Scientist: The target is ribosome-binding factor A: MQGKRLERVNQLIKEEISMLLQRELKDPRLGFVTVTEVDVTTDLKHAKVYVSVLGSEEQWASSFQALQSARGFVSNWLRRHLDLRATPEIAFRPDRSMEHAAHIQSLLAELRGKPDGERAEP

The starting antibody Fv, numbered sequentially along each chain, is: VH: QVQLVQSGAEVKKPGASVKVSCKGSGYNFTISEIHWVRQAPGQRLEWIGEIIVRYRKARYNQKFKGRVTLTVDISASTAYMELSSLRSEDTAVYYCARLGFPGASLDIWGQGTLVTVSS VL: DVVMTQSPLSLPVTPGEPASISCRSSQSVLDSDGNNFLNWYLQKPGQSPQLLIYGASNRASGVPDRFSGSGSGTDFTLKISRVEAEDVGVYYCMQSLQYPITFGQGTKVEIK

Predicted starting complex, target first:
Amino acid sequence: MQGKRLERVNQLIKEEISMLLQRELKDPRLGFVTVTEVDVTTDLKHAKVYVSVLGSEEQWASSFQALQSARGFVSNWLRRHLDLRATPEIAFRPDRSMEHAAHIQSLLAELRGKPDGERAEP
Amino acid sequence: QVQLVQSGAEVKKPGASVKVSCKGSGYNFTISEIHWVRQAPGQRLEWIGEIIVRYRKARYNQKFKGRVTLTVDISASTAYMELSSLRSEDTAVYYCARLGFPGASLDIWGQGTLVTVSS
Amino acid sequence: DVVMTQSPLSLPVTPGEPASISCRSSQSVLDSDGNNFLNWYLQKPGQSPQLLIYGASNRASGVPDRFSGSGSGTDFTLKISRVEAEDVGVYYCMQSLQYPITFGQGTKVEIK
Repeated sequence: MQGKRLERVNQLIKEEISMLLQRELKDPRLGFVTVTEVDVTTDLKHAKVYVSVLGSEEQWASSFQALQSARGFVSNWLRRHLDLRATPEIAFRPDRSMEHAAHIQSLLAELRGKPDGERAEP
Repeated sequence: QVQLVQSGAEVKKPGASVKVSCKGSGYNFTISEIHWVRQAPGQRLEWIGEIIVRYRKARYNQKFKGRVTLTVDISASTAYMELSSLRSEDTAVYYCARLGFPGASLDIWGQGTLVTVSS
Repeated sequence: DVVMTQSPLSLPVTPGEPASISCRSSQSVLDSDGNNFLNWYLQKPGQSPQLLIYGASNRASGVPDRFSGSGSGTDFTLKISRVEAEDVGVYYCMQSLQYPITFGQGTKVEIK
């Protein structure tokens, strides 16, 4: 039952932070971001929040600056809004998996779709 | 435009109750916290309490315990503050305000509702 | 309760000159992550309060850059680099780290 409880907590945190980032955070450094995964510790003291950014490396950097400066406020928001036994300290982490997957799919499509004699260069 | 619009001024006798409404528009009311703050003439701002709209969970300044009830009607995007057993010292302008993010700050305020308690 | 103490309580200013308002809390409003839960509001004559500064030093949306906040823990300052006529009103600090949320006495800024 512990694993089902942690999965539920992960989902609650993901939903709350996703709404917060999409609707309420007005930091101009924040680009287009998506919360992809939340991993809370079993004692509920810490949560890793994985975030993907749509854009350039500069947009990744500026978005994570906004997220880091808001971290304590996010934790406070969760404490107020979620009925949790303990409120985890939040750590934002980059999730590059969607960028990597898109790159691999583009590479695969390029290899399949190319006529004889054309080759995608890495 | 994000705004909070409050009900009109009230005149009450000691011992009565008053219910002030606060309608939110221009944002997702359901994920907000609505705070209530009052200001007696010539006095500082005084926090009454908060309600977390999504969970209908209220927290009160202990000073008002037993006399204040905070509620919401999510379908009407409206928060309510009811203050009972009114006394003359409850004469004040009553504000609703939204808790903003980040900063845990009151970023949008209603226009205020004057409640006058007099014999 | 965390007591918020402002000084001065009255601040007559000449337009174009700087102004400075102090706010002191009886307990630290700095959380374990290094964020200050200290906010500044302006209440113009006949209006509801409006947010100026959150987190001790961050300007709210639409607030001119002549407003700046500084300080940490228990001692905070709001500065107006060049006061304009529309800046008159009562300035309040507020802490939101601990319940109940508490405000300073207010500082009335007026043109002399």

All structures and binding outcomes here are computed predictions, not measurements.

The first variant combines H:I31S and H:P102L in the heavy chain with L:D33Y in the light chain. What changes?

Colleague: On the target, whose residues take no prefix, H:I31 rests against M19 and E24, and H:P102 against L25 and F73. L:D33 touches G72 and forms a salt bridge with R71, but lies near the negative E89. Predicted affinity increases, making this variant the reference. L:Y33 lies across R71, G72, S75 and E89 and hydrogen-bonds to the I90 backbone, H:S31 grazes W77 and H81, and H:L102 retains F73. H:Y55 also gains a hydrogen bond to E16. Trading repulsion for broad aromatic contact may help, though no mutation can be credited alone.

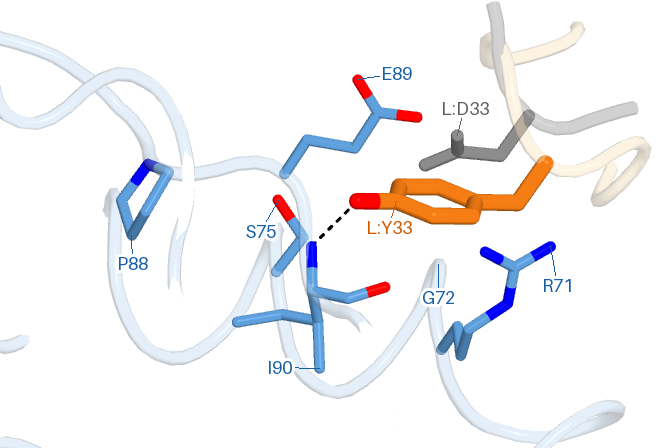
L:D33Y beside R71, G72, S75, E89 and I90, with the old side chain gray, the new one orange and target residues blue. Only one of the repeated predictions is pictured each time, with dashes for its possible hydrogen bonds; the discussion ignores those that don't recur across predictions.

Scientist: What about H:A104G in CDR-H3?

Colleague: The alanine just brushes N76 and R80. The mutation is predicted to diminish binding, and no reliable pose emerges. Glycine may loosen the loop.

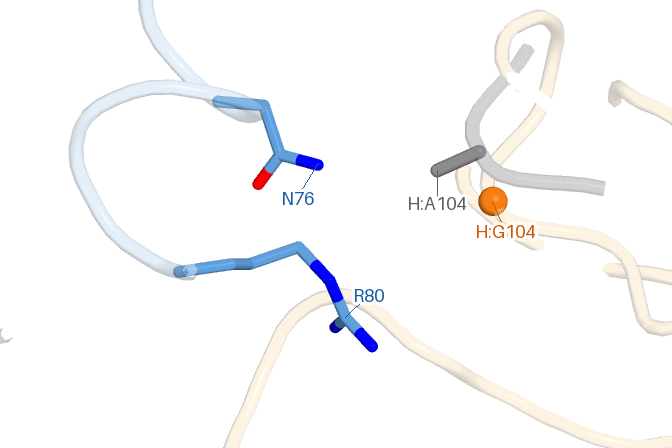
H:A104G with target N76 and R80.

Scientist: And L:D31R in CDR-L1?

Colleague: The aspartate has only a faint contact with G72. This variant is expected to be a much weaker binder. Its placement is uncertain, so contacts cannot explain the loss.

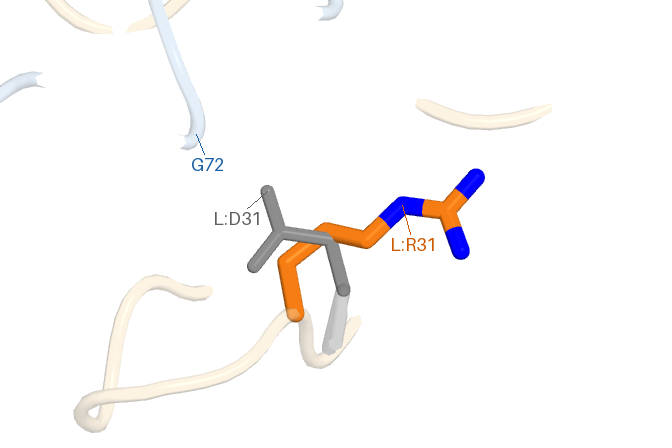
L:D31R near target G72, laid onto the reference pose.

Scientist: How does H:I52L in CDR-H2 fare?

Colleague: The isoleucine sits against H81. The swap is predicted to be harmless but no improvement, so the reference stays. Leucine leans on R80 instead, and H:Y55 loses its bond to E16. One hydrophobic contact seems to substitute for another.

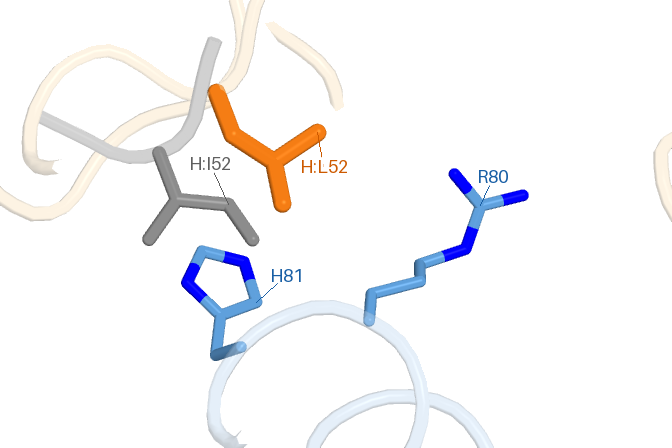
H:I52L with target R80 and H81.

Scientist: What does L:I101D do in CDR-L3?

Colleague: That isoleucine lightly touches R80. Predicted affinity decreases sharply, and the complex has no dependable pose. An acid near arginine sounds attractive, but H:E33 and H:E50 already pair with R80, so another might crowd like charges or shed water without compensation.

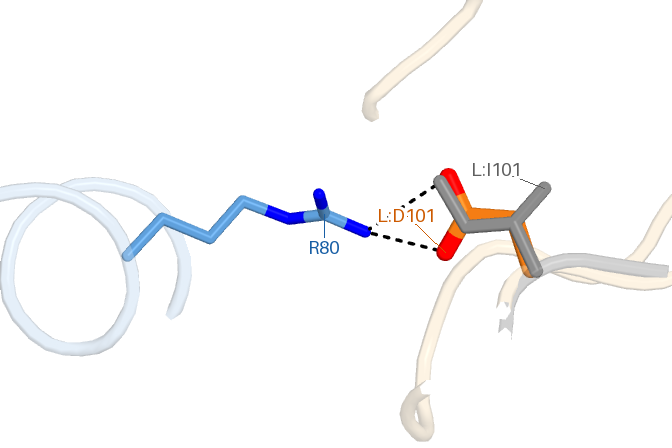
L:I101D with target R80.

Scientist: Suppose H:R59Y comes with L:L97Y?

Colleague: Both sites meet R79, H:R59 glancingly from CDR-H2 and L:L97 through a backbone hydrogen bond from CDR-L3. The pair is strongly disfavored by the calculation. Without a trustworthy structure, neither the cause nor the responsible tyrosine is clear.

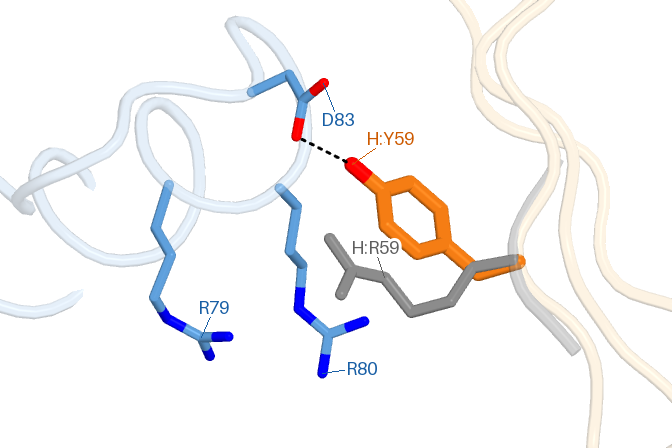
H:R59Y with target R79, R80 and D83.

Scientist: What happens with H:Y55K and H:G100H?

Colleague: H:Y55 in CDR-H2 bonds to E16 and rests on H81, while H:G100 in CDR-H3 has no lasting contact. Together the mutations are predicted to boost binding greatly, and this becomes the reference. H:K55 forms a salt bridge with D83 and a hydrogen bond to the H81 backbone, and H:H100 touches and hydrogen-bonds to E24. The pose shifts: H:L99 gains W77 and a backbone hydrogen bond to R23, although H:R98 nears that same positive residue, H:L102 loses its packing against F73 and L:L97 releases R79. The new polar pairings plausibly outweigh these costs, but each mutation's share is unknown.

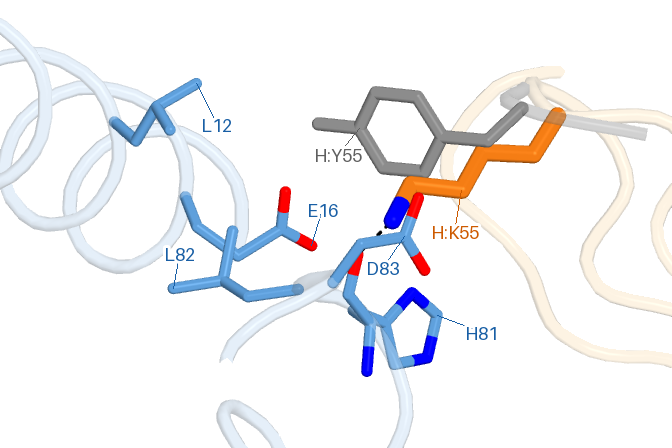
H:Y55K with target E16, H81 and D83.

Scientist: And H:S31E, H:E50I and L:D31T together?

Colleague: H:S31 in CDR-H1 now skims R23 and W77, H:E50 in CDR-H2 pairs with R80, and L:D31 grazes G72. The combination is predicted to be very harmful. H:E31 reaches M19 and L:T31 still grazes G72, but H:I50 has no stable partner. H:E33 also loses its bridge to R80, and H:L99 its bond to R23. Stripping R80 of both acids is a likely cause, though it isn't isolated.

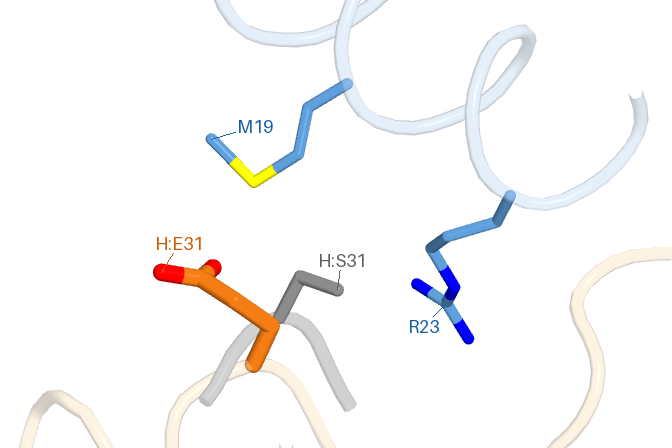
H:S31E with target M19 and R23.

Scientist: What about L:N35D in CDR-L1?

Colleague: The asparagine nestles against G72 and F73, hydrogen-bonding to their backbones and that of S69. Predicted affinity decreases. Aspartate still touches F73 but bonds only to G72, probably because it lacks the amide that donates hydrogen bonds to backbone carbonyls.

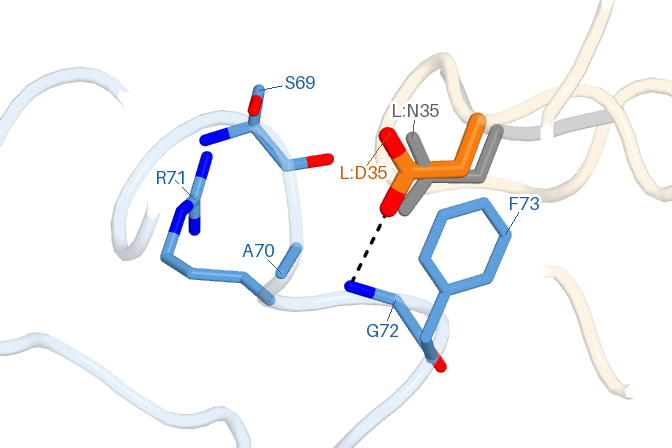
L:N35D with target S69, G72 and F73.

Scientist: How does H:L99G in CDR-H3 compare?

Colleague: The leucine side chain lies on W77 while its backbone bonds to R23. The variant is expected to be a stronger binder and becomes the reference. Glycine keeps the R23 bond, and H:E33 now settles against W77, H:I52 against R80 and H:K55 against H81, though L:Y99 loses its hydrogen bond to R80. Glycine may give its neighbors the room or backbone freedom to fit more closely.

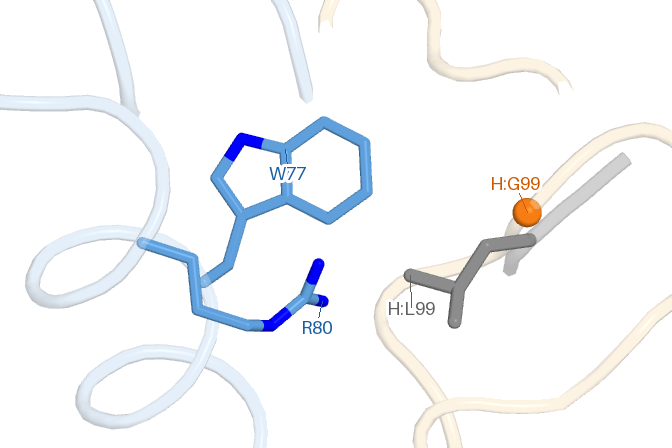
H:L99G with target W77 and R80.

Scientist: And H:G99A at that same position?

Colleague: Glycine's contact is that backbone bond to R23. Alanine is predicted to diminish binding greatly. The bond disappears, as do the H:K55 bridge to D83 and the L:N35 bond to F73. Even a methyl group may change how the loop sits.

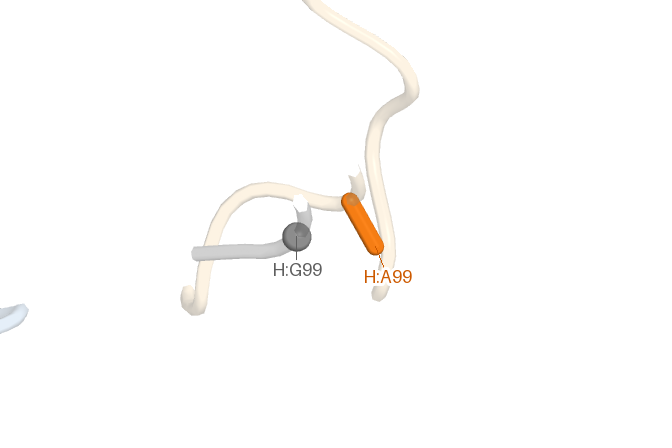
H:G99A, with no target residue close enough to draw.

Scientist: What if H:G99Q replaces the glycine bonded to R23?

Colleague: The calculation strongly disfavors it. Glutamine only brushes R23, W77 and H81, and H:E33 switches its salt bridge from R80 to R23. Size alone seems insufficient as an explanation, since leucine keeps the backbone bond that alanine and glutamine both lose. Glycine may best combine that bond with close packing nearby.

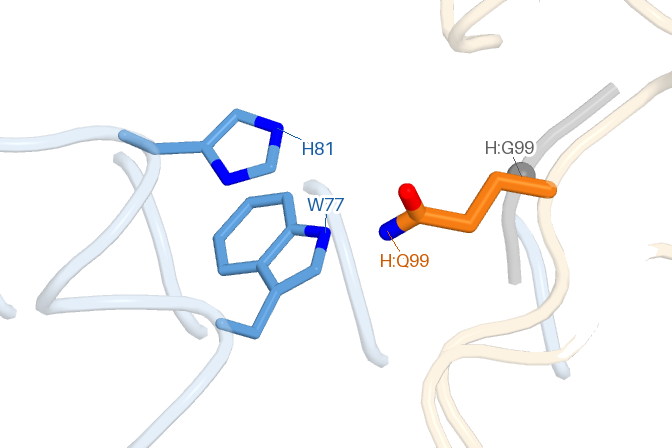
H:G99Q with target W77 and H81.

Scientist: How about H:K55R with L:G55Y?

Colleague: H:K55 engages H81 and D83, and L:G55 in CDR-L2 just reaches F73. Predicted affinity decreases steeply, with no well-defined pose. Arginine keeps the charge but changes its shape, and tyrosine adds bulk near F73; either could disturb the fit.

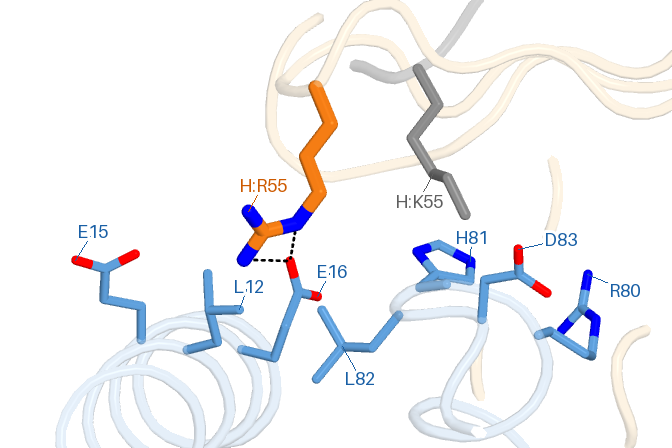
H:K55R with target E16, H81 and D83.

Scientist: And H:I52Q, H:L102F and H:G103F?

Colleague: H:I52 presses against R80 and H81. In CDR-H3, H:L102 skims A70 and F73, and H:G103 skims F73. This is expected to be a far weaker binder, and its pose is unresolved. The rings might overcrowd the loop, or glutamine might sacrifice hydrophobic contact.

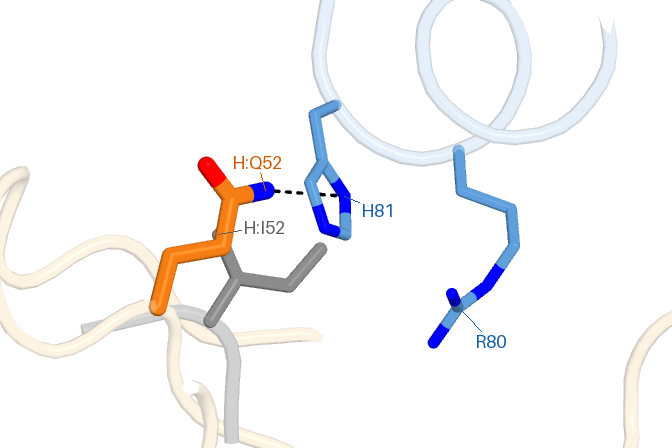
H:I52Q with target R80 and H81.

Scientist: What comes of H:F101V with L:F37T?

Colleague: H:F101 in CDR-H3 sits among L20, F73, V74 and W77, and L:F37 in CDR-L1 covers F73 and N76. The pair is predicted to be very harmful. Valine reaches the same residues, but threonine makes no consistent contact, and H:K55 loses its bridge to D83. Smaller side chains probably cover this hydrophobic surface less well, though their effects cannot be separated.

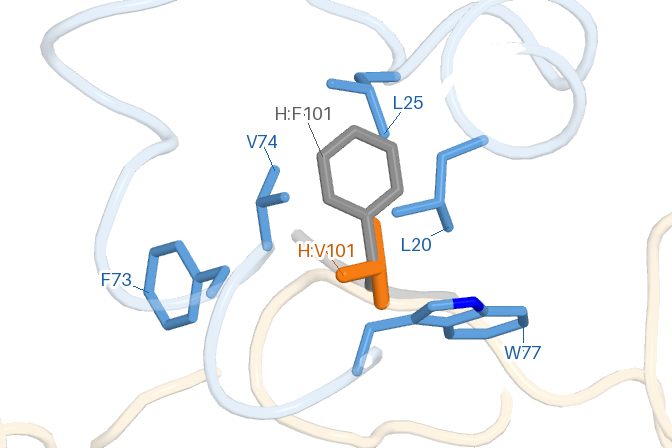
H:F101V with target L20, F73, V74 and W77.

Scientist: Which design comes out best overall?

Colleague: The one carrying H:I31S, H:Y55K, H:L99G, H:G100H, H:P102L and L:D33Y, which is expected to be a much stronger binder than the start: VH: QVQLVQSGAEVKKPGASVKVSCKGSGYNFTSSEIHWVRQAPGQRLEWIGEIIVRKRKARYNQKFKGRVTLTVDISASTAYMELSSLRSEDTAVYYCARGHFLGASLDIWGQGTLVTVSS VL: DVVMTQSPLSLPVTPGEPASISCRSSQSVLDSYGNNFLNWYLQKPGQSPQLLIYGASNRASGVPDRFSGSGSGTDFTLKISRVEAEDVGVYYCMQSLQYPITFGQGTKVEIK

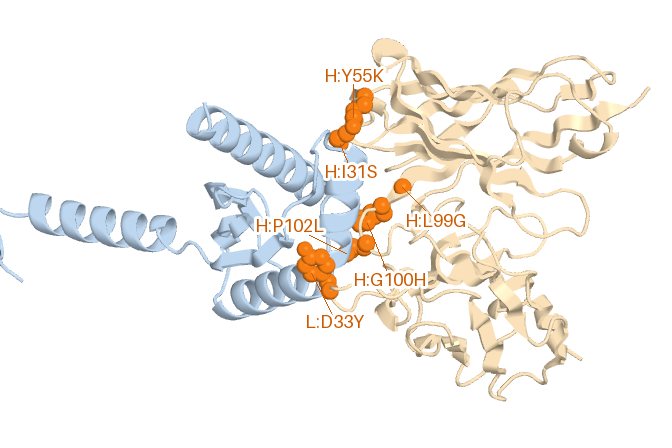
The final complex, with the target pale blue, the binder pale orange and side chains that differ from the start as orange spheres.

Scientist: So what does this target want from a binder?

Colleague: The predictions favor aromatic cover for its helices: H:F101 on L20, F73, V74 and W77, L:F37 on F73 and N76, and L:Y33 stretching from R71 to the strand at E89 and I90. Around these, they favor matched charges, with H:E33 and H:E50 at R80, H:R54 at E16 and H:K55 at D83. Support for those choices comes from modeled contacts and combined mutations.

Single mutations point more directly to an amide at L:N35 for the target backbone, glycine at H:G99 with its bond to R23, and alanine over glycine at H:A104, while H:I52 tolerates another aliphatic residue. The predictions disfavor acids replacing L:N35 or L:I101 and arginine replacing L:D31. Less conclusively, they disfavor removing R80's acidic partners, shrinking the central aromatics or adding large rings where the binder only skims the target.